# Substitutions at the interface of a nanobody with SirA

The target is SirA, the sporulation inhibitor of replication protein from Bacillales. The site is largely helical, with tyrosines and leucines among charged and polar side chains.

Target sequence: MRSYGIYRVKERYQSYIIGRERQLYDLLKKDGRRAVDQQQIHYLCEHLEEELIDSAIISNLERGFTTMEQMDGAYRLTHPVKGSISITLSSHALHVNCDGSRMLDLDLFVALSASDDRFFAIMDDRREWGWLKPVKTADFGFGGETVSL

Starting nanobody (VHH) sequence: QVQLQESGGGLVQAGESLRLSCAASGGTFSIGGMGWFRQAPGKEREFVASIDLIDGSTYAMDFVKGRFTISRDNSKNTLYLQMNSLKPEDTAVYYCAAVRLWIDPEDLTFYTYWGQGTQVTVSS

Modelled complex:
Amino acid sequence: MRSYGIYRVKERYQSYIIGRERQLYDLLKKDGRRAVDQQQIHYLCEHLEEELIDSAIISNLERGFTTMEQMDGAYRLTHPVKGSISITLSSHALHVNCDGSRMLDLDLFVALSASDDRFFAIMDDRREWGWLKPVKTADFGFGGETVSL
Amino acid sequence: QVQLQESGGGLVQAGESLRLSCAASGGTFSIGGMGWFRQAPGKEREFVASIDLIDGSTYAMDFVKGRFTISRDNSKNTLYLQMNSLKPEDTAVYYCAAVRLWIDPEDLTFYTYWGQGTQVTVSS
């Protein structure tokens, strides 16, 4: 089972965060989080609206799954071969559990990033992080961390 | 966690110089910026200068530009504030502070870690 926290960086800060992803990871990880860190998270990241998340899941993810259950910002998607995805929405984060194939993770990341390039993921159990859709500013549009590649 | 210790404060005459140091220890790779704040008696703590530890960019308030220089020693995780042409109005407790991301360097509410301060007194 793989667990993620997924955040949406505000547009005005995305360019600044490119190249500083390690520091963003250290801000977002739950270990050693201080009260002042919450203020900086809210300053840098968008409040996640349920409508935005509903739209991404329904438009880009659901059709690949056998069942989807949804209630009050929580989603459970089941695929007969790949396994299951659980998603819980909080004010500034998606809390995700993928149980089964790593294709589940990729399916979700593609679905979220289909219309948005500002999603940033951290793994709860590992020091791994990355943009769901890698974007570079120079002539090479490559970037991101282990989550993208 | 990250600990910050200032040193180099003291009593000096107007026009003289001091160099403040801030030694950072304990997980310092998790911070992206460091800076100096000061607090005079009866005043609110105010921003002086800071540095982005990732790209070396600096920002300082107008009242110290040309007189104060912020710098660092990467090998020892030490931040410096060189203070030249000191004036009596520079008298304050000077605090070292660190932030995870250097985005709004003037906003003290974003600084996660703070030192205990070092007194600077400038006599006429």

All structures and changes in binding described here are computed, not measured. Numbering is sequential along each chain and follows no antibody scheme. Target residues are labelled SirA, and all others belong to the binder. Each round modifies the template, meaning the best design so far.

## The CDR3 loop

Round 1 puts aspartate in place of Trp102. The variant is predicted to be about as good a binder as the template, which stays unchanged. Either residue hydrogen-bonds to SirA Tyr16 through the backbone, suggesting that the side chain matters little.

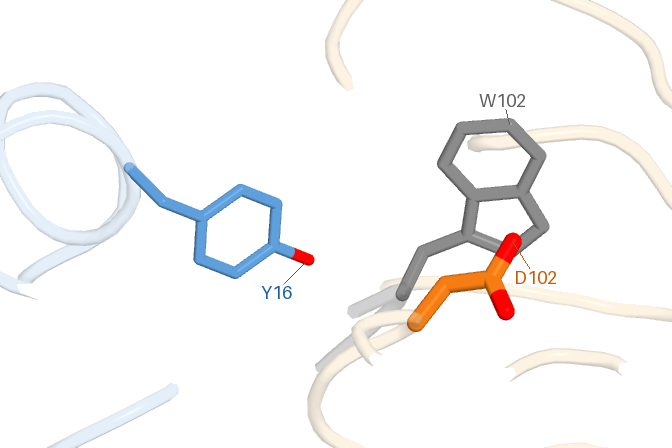
Aspartate in place of Trp102 beside SirA Tyr16, with the old side chain gray, the new one orange and target residues blue. These views use one predicted model apiece and draw its polar contacts as dashes; some don't hold up in repeat predictions, and the text doesn't count them.

Round 2 assesses tyrosine in place of Arg100 and leucine in place of Phe110. The variant far outperforms the template in prediction, and both substitutions are carried forward. Position 100 gives up a salt bridge to SirA Asp37 and lies against SirA Asp26 as well as Leu27. Leu110 loses SirA Gln39, keeps SirA Gln40 and Tyr43, and adds a backbone hydrogen bond to that Gln40. New hydrogen bonds from Phe29, Ser30 and Asp104 suggest better overall seating, though neither substitution can be credited alone.

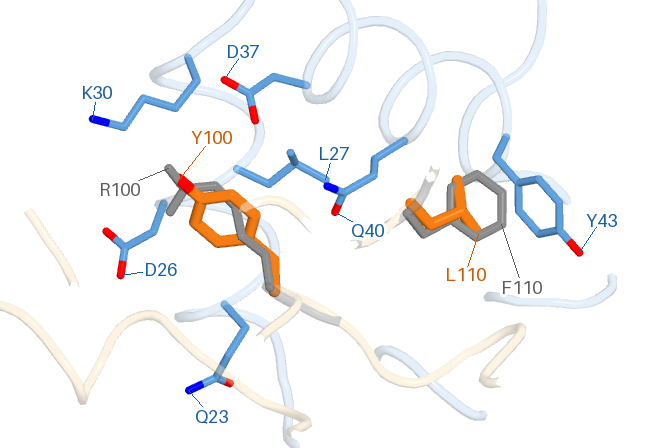
Tyrosine in place of Arg100 and leucine in place of Phe110, with SirA Asp26, Leu27, Asp37, Gln40 and Tyr43.

If serine goes in place of Thr112, as in round 3, the template is expected to be outperformed, so serine is kept. Threonine hydrogen-bonds to SirA Gln40, whereas serine bonds to SirA Asp37 and, through the backbone, to SirA Arg34. The unbranched side chain may position its hydroxyl more freely.

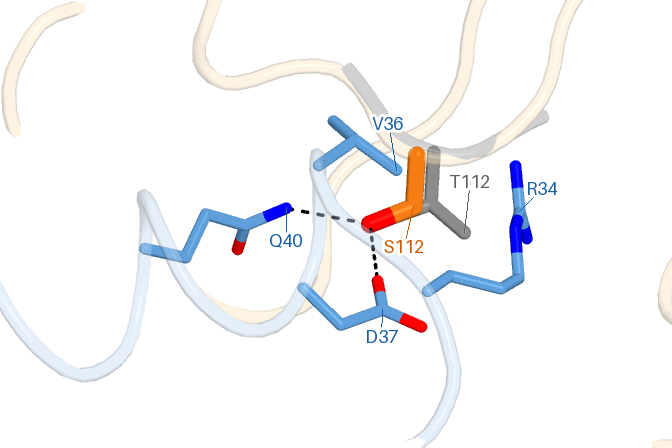
Serine in place of Thr112, with SirA Arg34, Val36, Asp37 and Gln40.

The round 4 variant, with aspartate in place of Tyr100, is predicted to bind far less tightly than the template and is discarded. Where tyrosine rests on SirA Asp26 and Leu27, aspartate keeps the leucine contact and gains a salt bridge to SirA Lys30 and hydrogen bonds to SirA Gln40. However, it also sits near SirA Asp37. Repulsion and loss of the ring probably outweigh the new bonds.

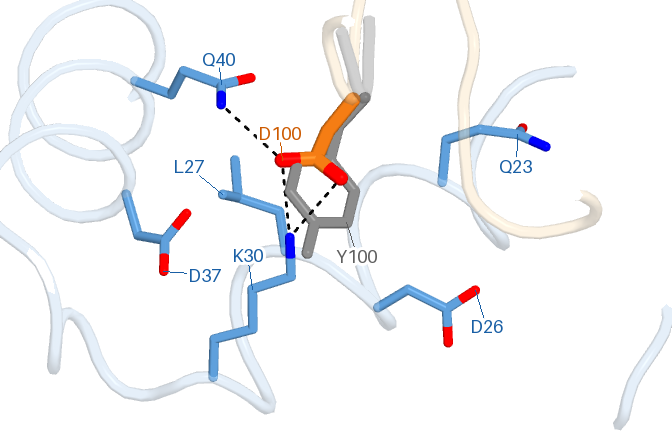
Aspartate in place of Tyr100, with SirA Asp26, Leu27, Lys30, Asp37 and Gln40.

## CDR1 and CDR2 alongside CDR3

Round 5 puts serine in place of Phe29 in CDR1 and valine in place of Ile103 in CDR3. The variant is modelled as a better binder and becomes the template. Ser29 replaces ring packing against SirA Arg22 with a hydrogen bond. Val103 retains SirA Tyr13, Tyr16 and Leu44 and adds SirA Tyr43. Either change could underlie the gain.

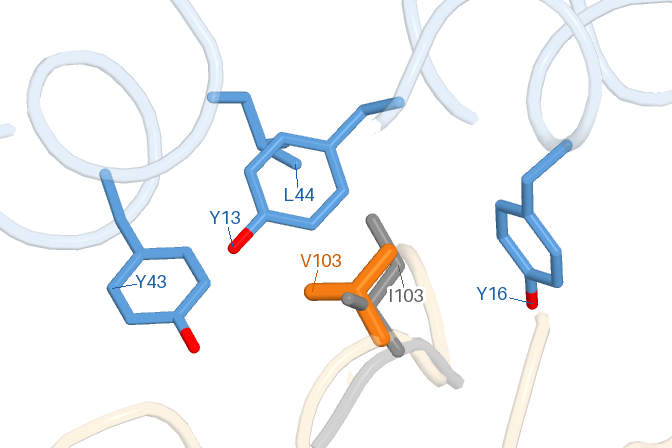
Valine in place of Ile103, with SirA Tyr13, Tyr16, Tyr43 and Leu44.

Round 6 assesses asparagine in place of Ile54 in CDR2 and glutamate in place of Ser112. The variant greatly underperforms the template in prediction and is dropped. Position 54 trades packing against SirA Arg20 for a hydrogen bond to SirA Gln23. Glu112 forms a salt bridge with SirA Arg34, but forfeits serine's hydrogen bonds and brings negative charge near SirA Asp37, a likely penalty.

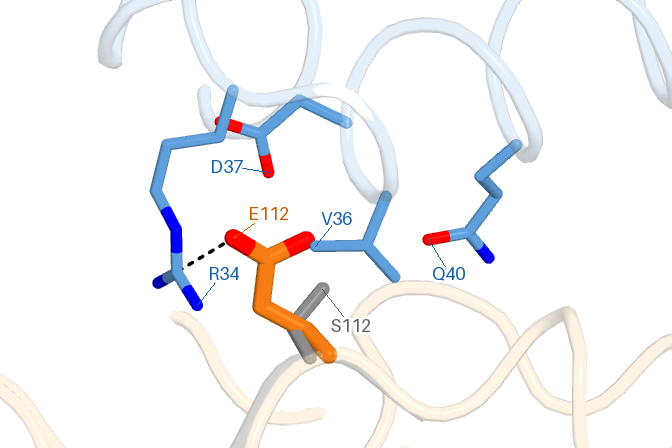
Glutamate in place of Ser112, with SirA Arg34, Val36, Asp37 and Gln40.

If glutamate goes in place of Asp52 in CDR2 and proline in place of Leu101 in CDR3, as in round 7, the template is expected to remain much the better binder. Asp52 normally bonds to SirA Tyr16 and Arg20, while Leu101 nestles among SirA Tyr16, Arg20, Gln23, Leu24 and Leu44. Proline may distort the loop, but the variant cannot be placed reliably, so its contacts are unknown.

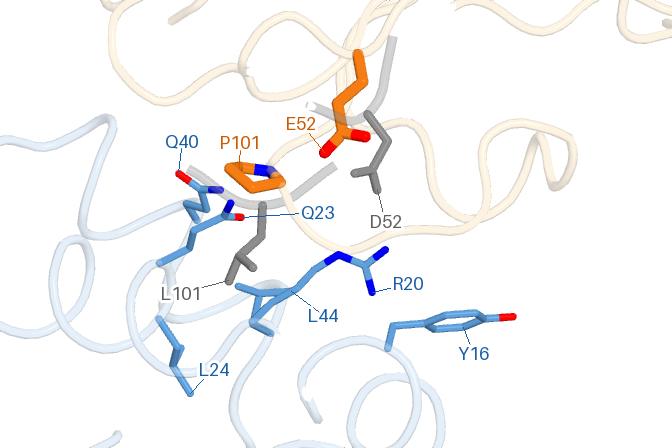
Proline in place of Leu101 and glutamate in place of Asp52, with SirA Tyr16, Arg20, Gln23, Leu24 and Leu44.

The round 8 variant, with asparagine in place of Ser30 and leucine in place of Gly32 in CDR1, is predicted to bind far less tightly than the template and is set aside. Glycine only grazes SirA Gln23, whereas leucine presses against it and SirA Arg20. Positions 29, 30 and 52 lose hydrogen bonds, perhaps because the added bulk displaces the loops.

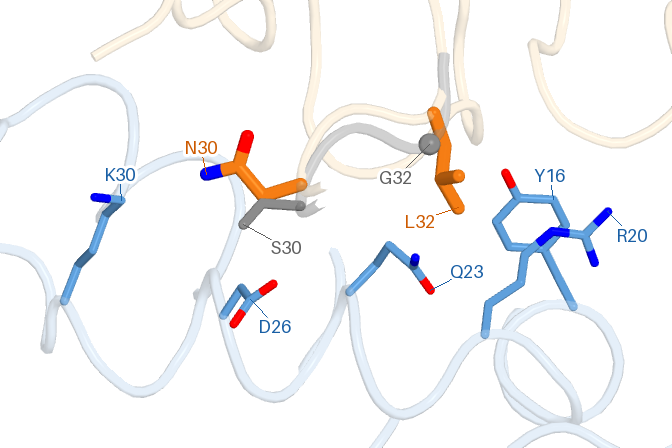
Asparagine in place of Ser30 and leucine in place of Gly32, with SirA Arg20, Gln23 and Asp26.

## The base and central contacts of CDR3

Round 9 puts alanine in place of Ser112 and serine in place of Tyr113. The variant is modelled as a far worse binder, and the template stands. Alanine keeps the backbone bond to SirA Arg34 but lacks the hydroxyl that reaches SirA Asp37 and Gln40. Position 113 loses its faint contact with SirA Arg34. Both losses may contribute.

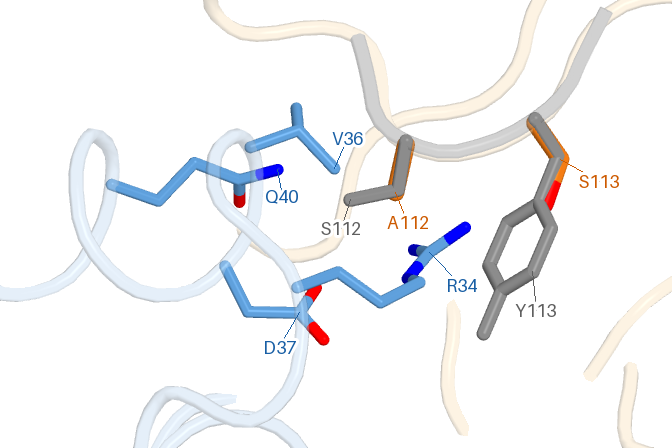
Alanine in place of Ser112 and serine in place of Tyr113, with SirA Arg34, Val36, Asp37 and Gln40.

Round 10 assesses leucine in place of Asp52 and glutamine in place of Leu101. Predicted binding falls far below that of the template, and neither is kept. No dependable binding arrangement emerges. Plausibly, the pair deprives SirA Arg20 of a charged partner while forcing an amide against SirA Leu24 and Leu44.

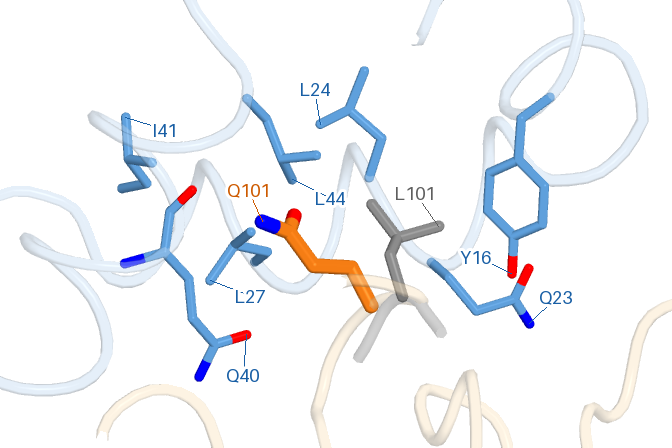
Glutamine in place of Leu101, overlaid on the template's pose, with SirA Tyr16, Gln23, Leu24 and Leu44.

If leucine goes in place of Ser29 and threonine in place of Leu101, as in round 11, the template is expected to remain the better binder by far. Leu29 touches SirA Arg22 without serine's hydrogen bond. Thr101 reaches only SirA Ile17 and Leu44, suggesting that it is too short to fill leucine's space.

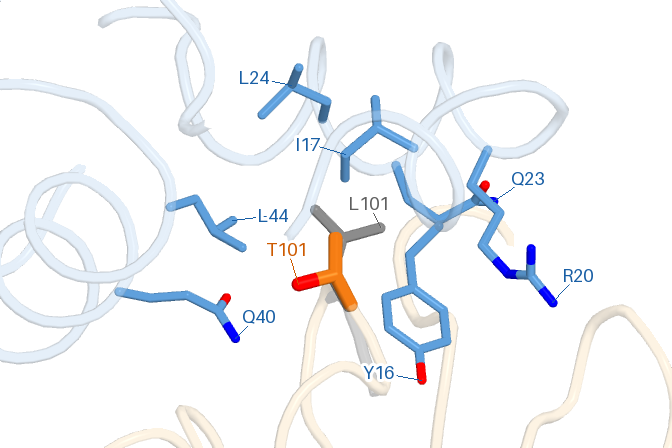
Threonine in place of Leu101, with SirA Tyr16, Ile17, Leu24 and Leu44.

The round 12 variant, with glutamate in place of Leu101, is predicted to bind far less tightly than the template and is rejected. Leucine's broad packing gives way to an uncertain placement on the target. This lone substitution isolates position 101, where burying a charge among nonpolar side chains is probably costly.

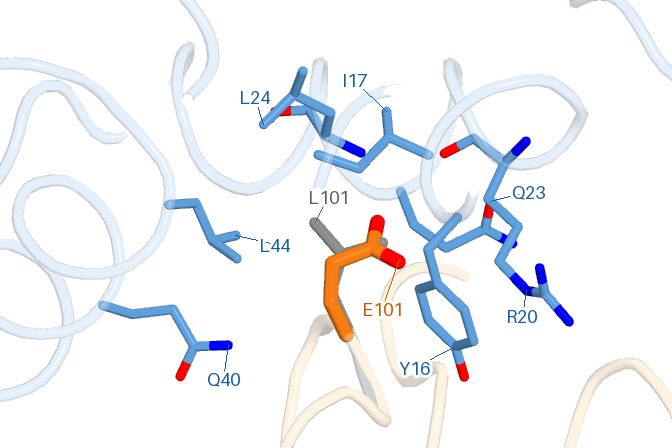
Glutamate in place of Leu101, with SirA Tyr16, Arg20, Leu24 and Leu44.

Round 13 puts alanine in place of Tyr100 and tyrosine in place of Val103. The variant is modelled as a far worse binder than the template and is not retained. Its position on SirA is unresolved. Alanine presumably sacrifices packing against SirA Asp26 and Leu27, while tyrosine may crowd the aromatic patch that accommodates valine.

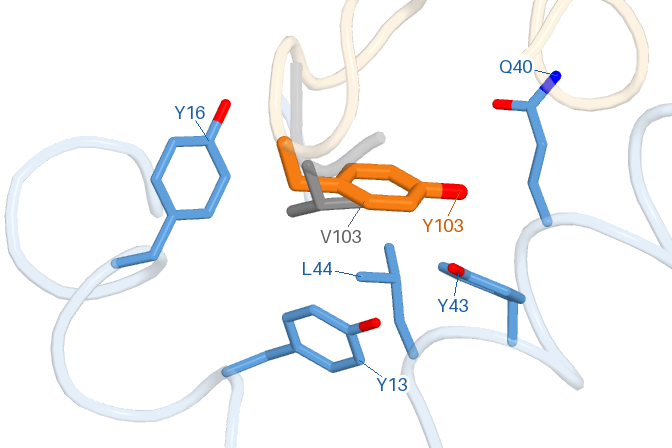
Tyrosine in place of Val103, with SirA Tyr13, Tyr16, Tyr43 and Leu44.

## The polar flanks

Round 14 assesses isoleucine in place of Ser30 and phenylalanine in place of Tyr113. The variant greatly underperforms the template in prediction and is dropped. Ile30 still touches SirA Asp26 but loses the hydrogen bond, while either ring at 113 merely brushes SirA Arg34. The lost bond may matter, but the contacts hardly explain so large a decline.

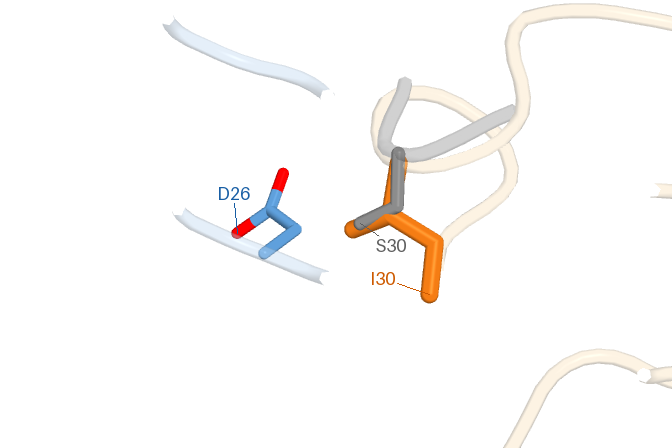
Isoleucine in place of Ser30, with SirA Asp26.

If asparagine goes in place of Asp55 in CDR2 and tyrosine in place of Leu110, as in round 15, the template is expected to remain the better binder. Neutral asparagine gives up the salt bridge to SirA Arg20. Tyr110 reaches SirA Gln39 but lacks the backbone bond to SirA Gln40, much like the original phenylalanine.

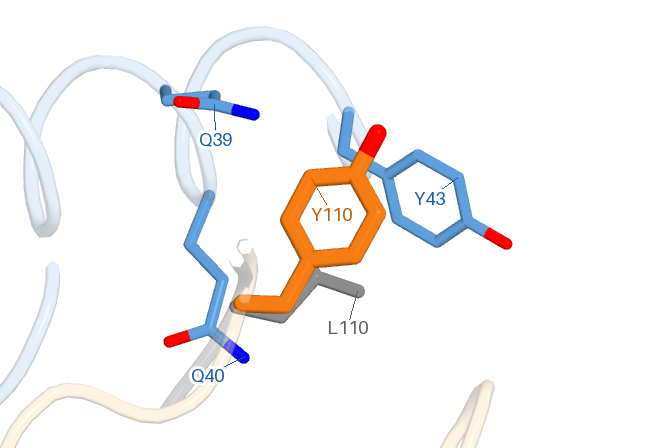
Tyrosine in place of Leu110, with SirA Gln39, Gln40 and Tyr43.

The round 16 variant, with asparagine in place of Asp55 and isoleucine in place of Tyr111 in CDR3, is predicted to bind less tightly than the template and is not kept. Either residue at 111 only skims SirA Val36 and Gln40. The salt bridge from position 55 disappears again, as do hydrogen bonds from Asp52, Asp104 and Ser112. The repeated decline suggests that Asp55 matters, although it is never changed alone.

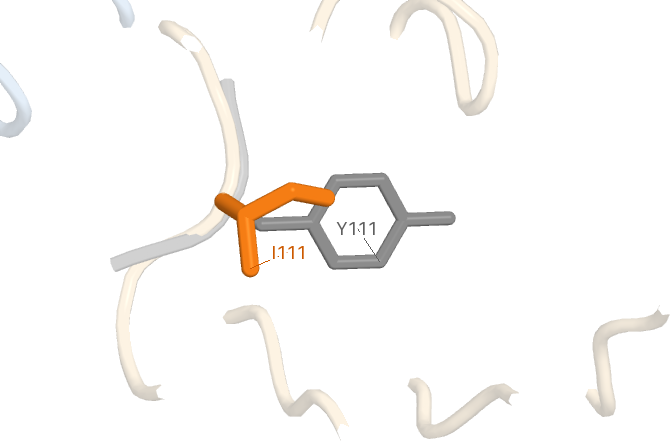
Isoleucine in place of Tyr111, with no target residue near enough to draw.

## The whole interface

The best design is the round 5 variant, predicted to bind far better than the starting nanobody. It carries the substituted residues Ser29, Tyr100, Val103, Leu110 and Ser112.

Final sequence: QVQLQESGGGLVQAGESLRLSCAASGGTSSIGGMGWFRQAPGKEREFVASIDLIDGSTYAMDFVKGRFTISRDNSKNTLYLQMNSLKPEDTAVYYCAAVYLWVDPEDLTLYSYWGQGTQVTVSS

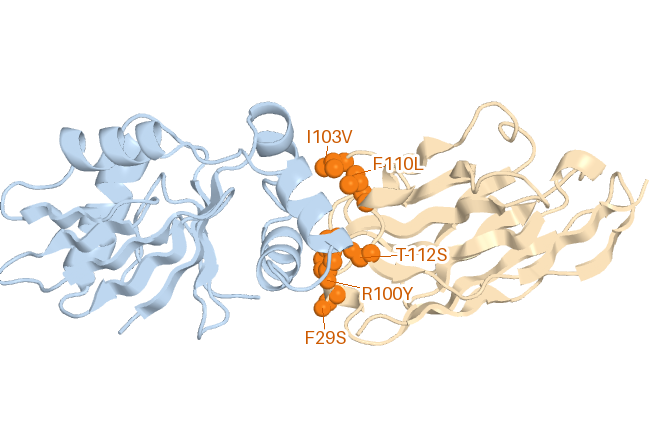
The final complex, with SirA pale blue, the binder pale orange and side chains that differ from the start as orange spheres.

The predictions favor a hydrophobic CDR3 core: leucine at 101 against SirA Tyr16, Leu24 and Leu44, tyrosine at 100 over SirA Leu27, and compact aliphatic residues at 103 and 110 beside SirA Tyr43. Around it, they favor serines at 29, 30 and 112 for hydrogen bonding, and aspartates at 52 and 55 facing SirA Arg20. Position 102 appears tolerant, since its contact runs through the backbone.

They disfavor negative charge at 100 or 112 near SirA Asp37, even when a new salt bridge forms. They also weigh against polar residues or proline at 101, bulk at 32 or 103, and loss of the serine hydroxyls. Most of these preferences come from paired substitutions, and the firmest, each tested alone, are tyrosine over aspartate at 100, leucine over glutamate at 101 and serine over threonine at 112.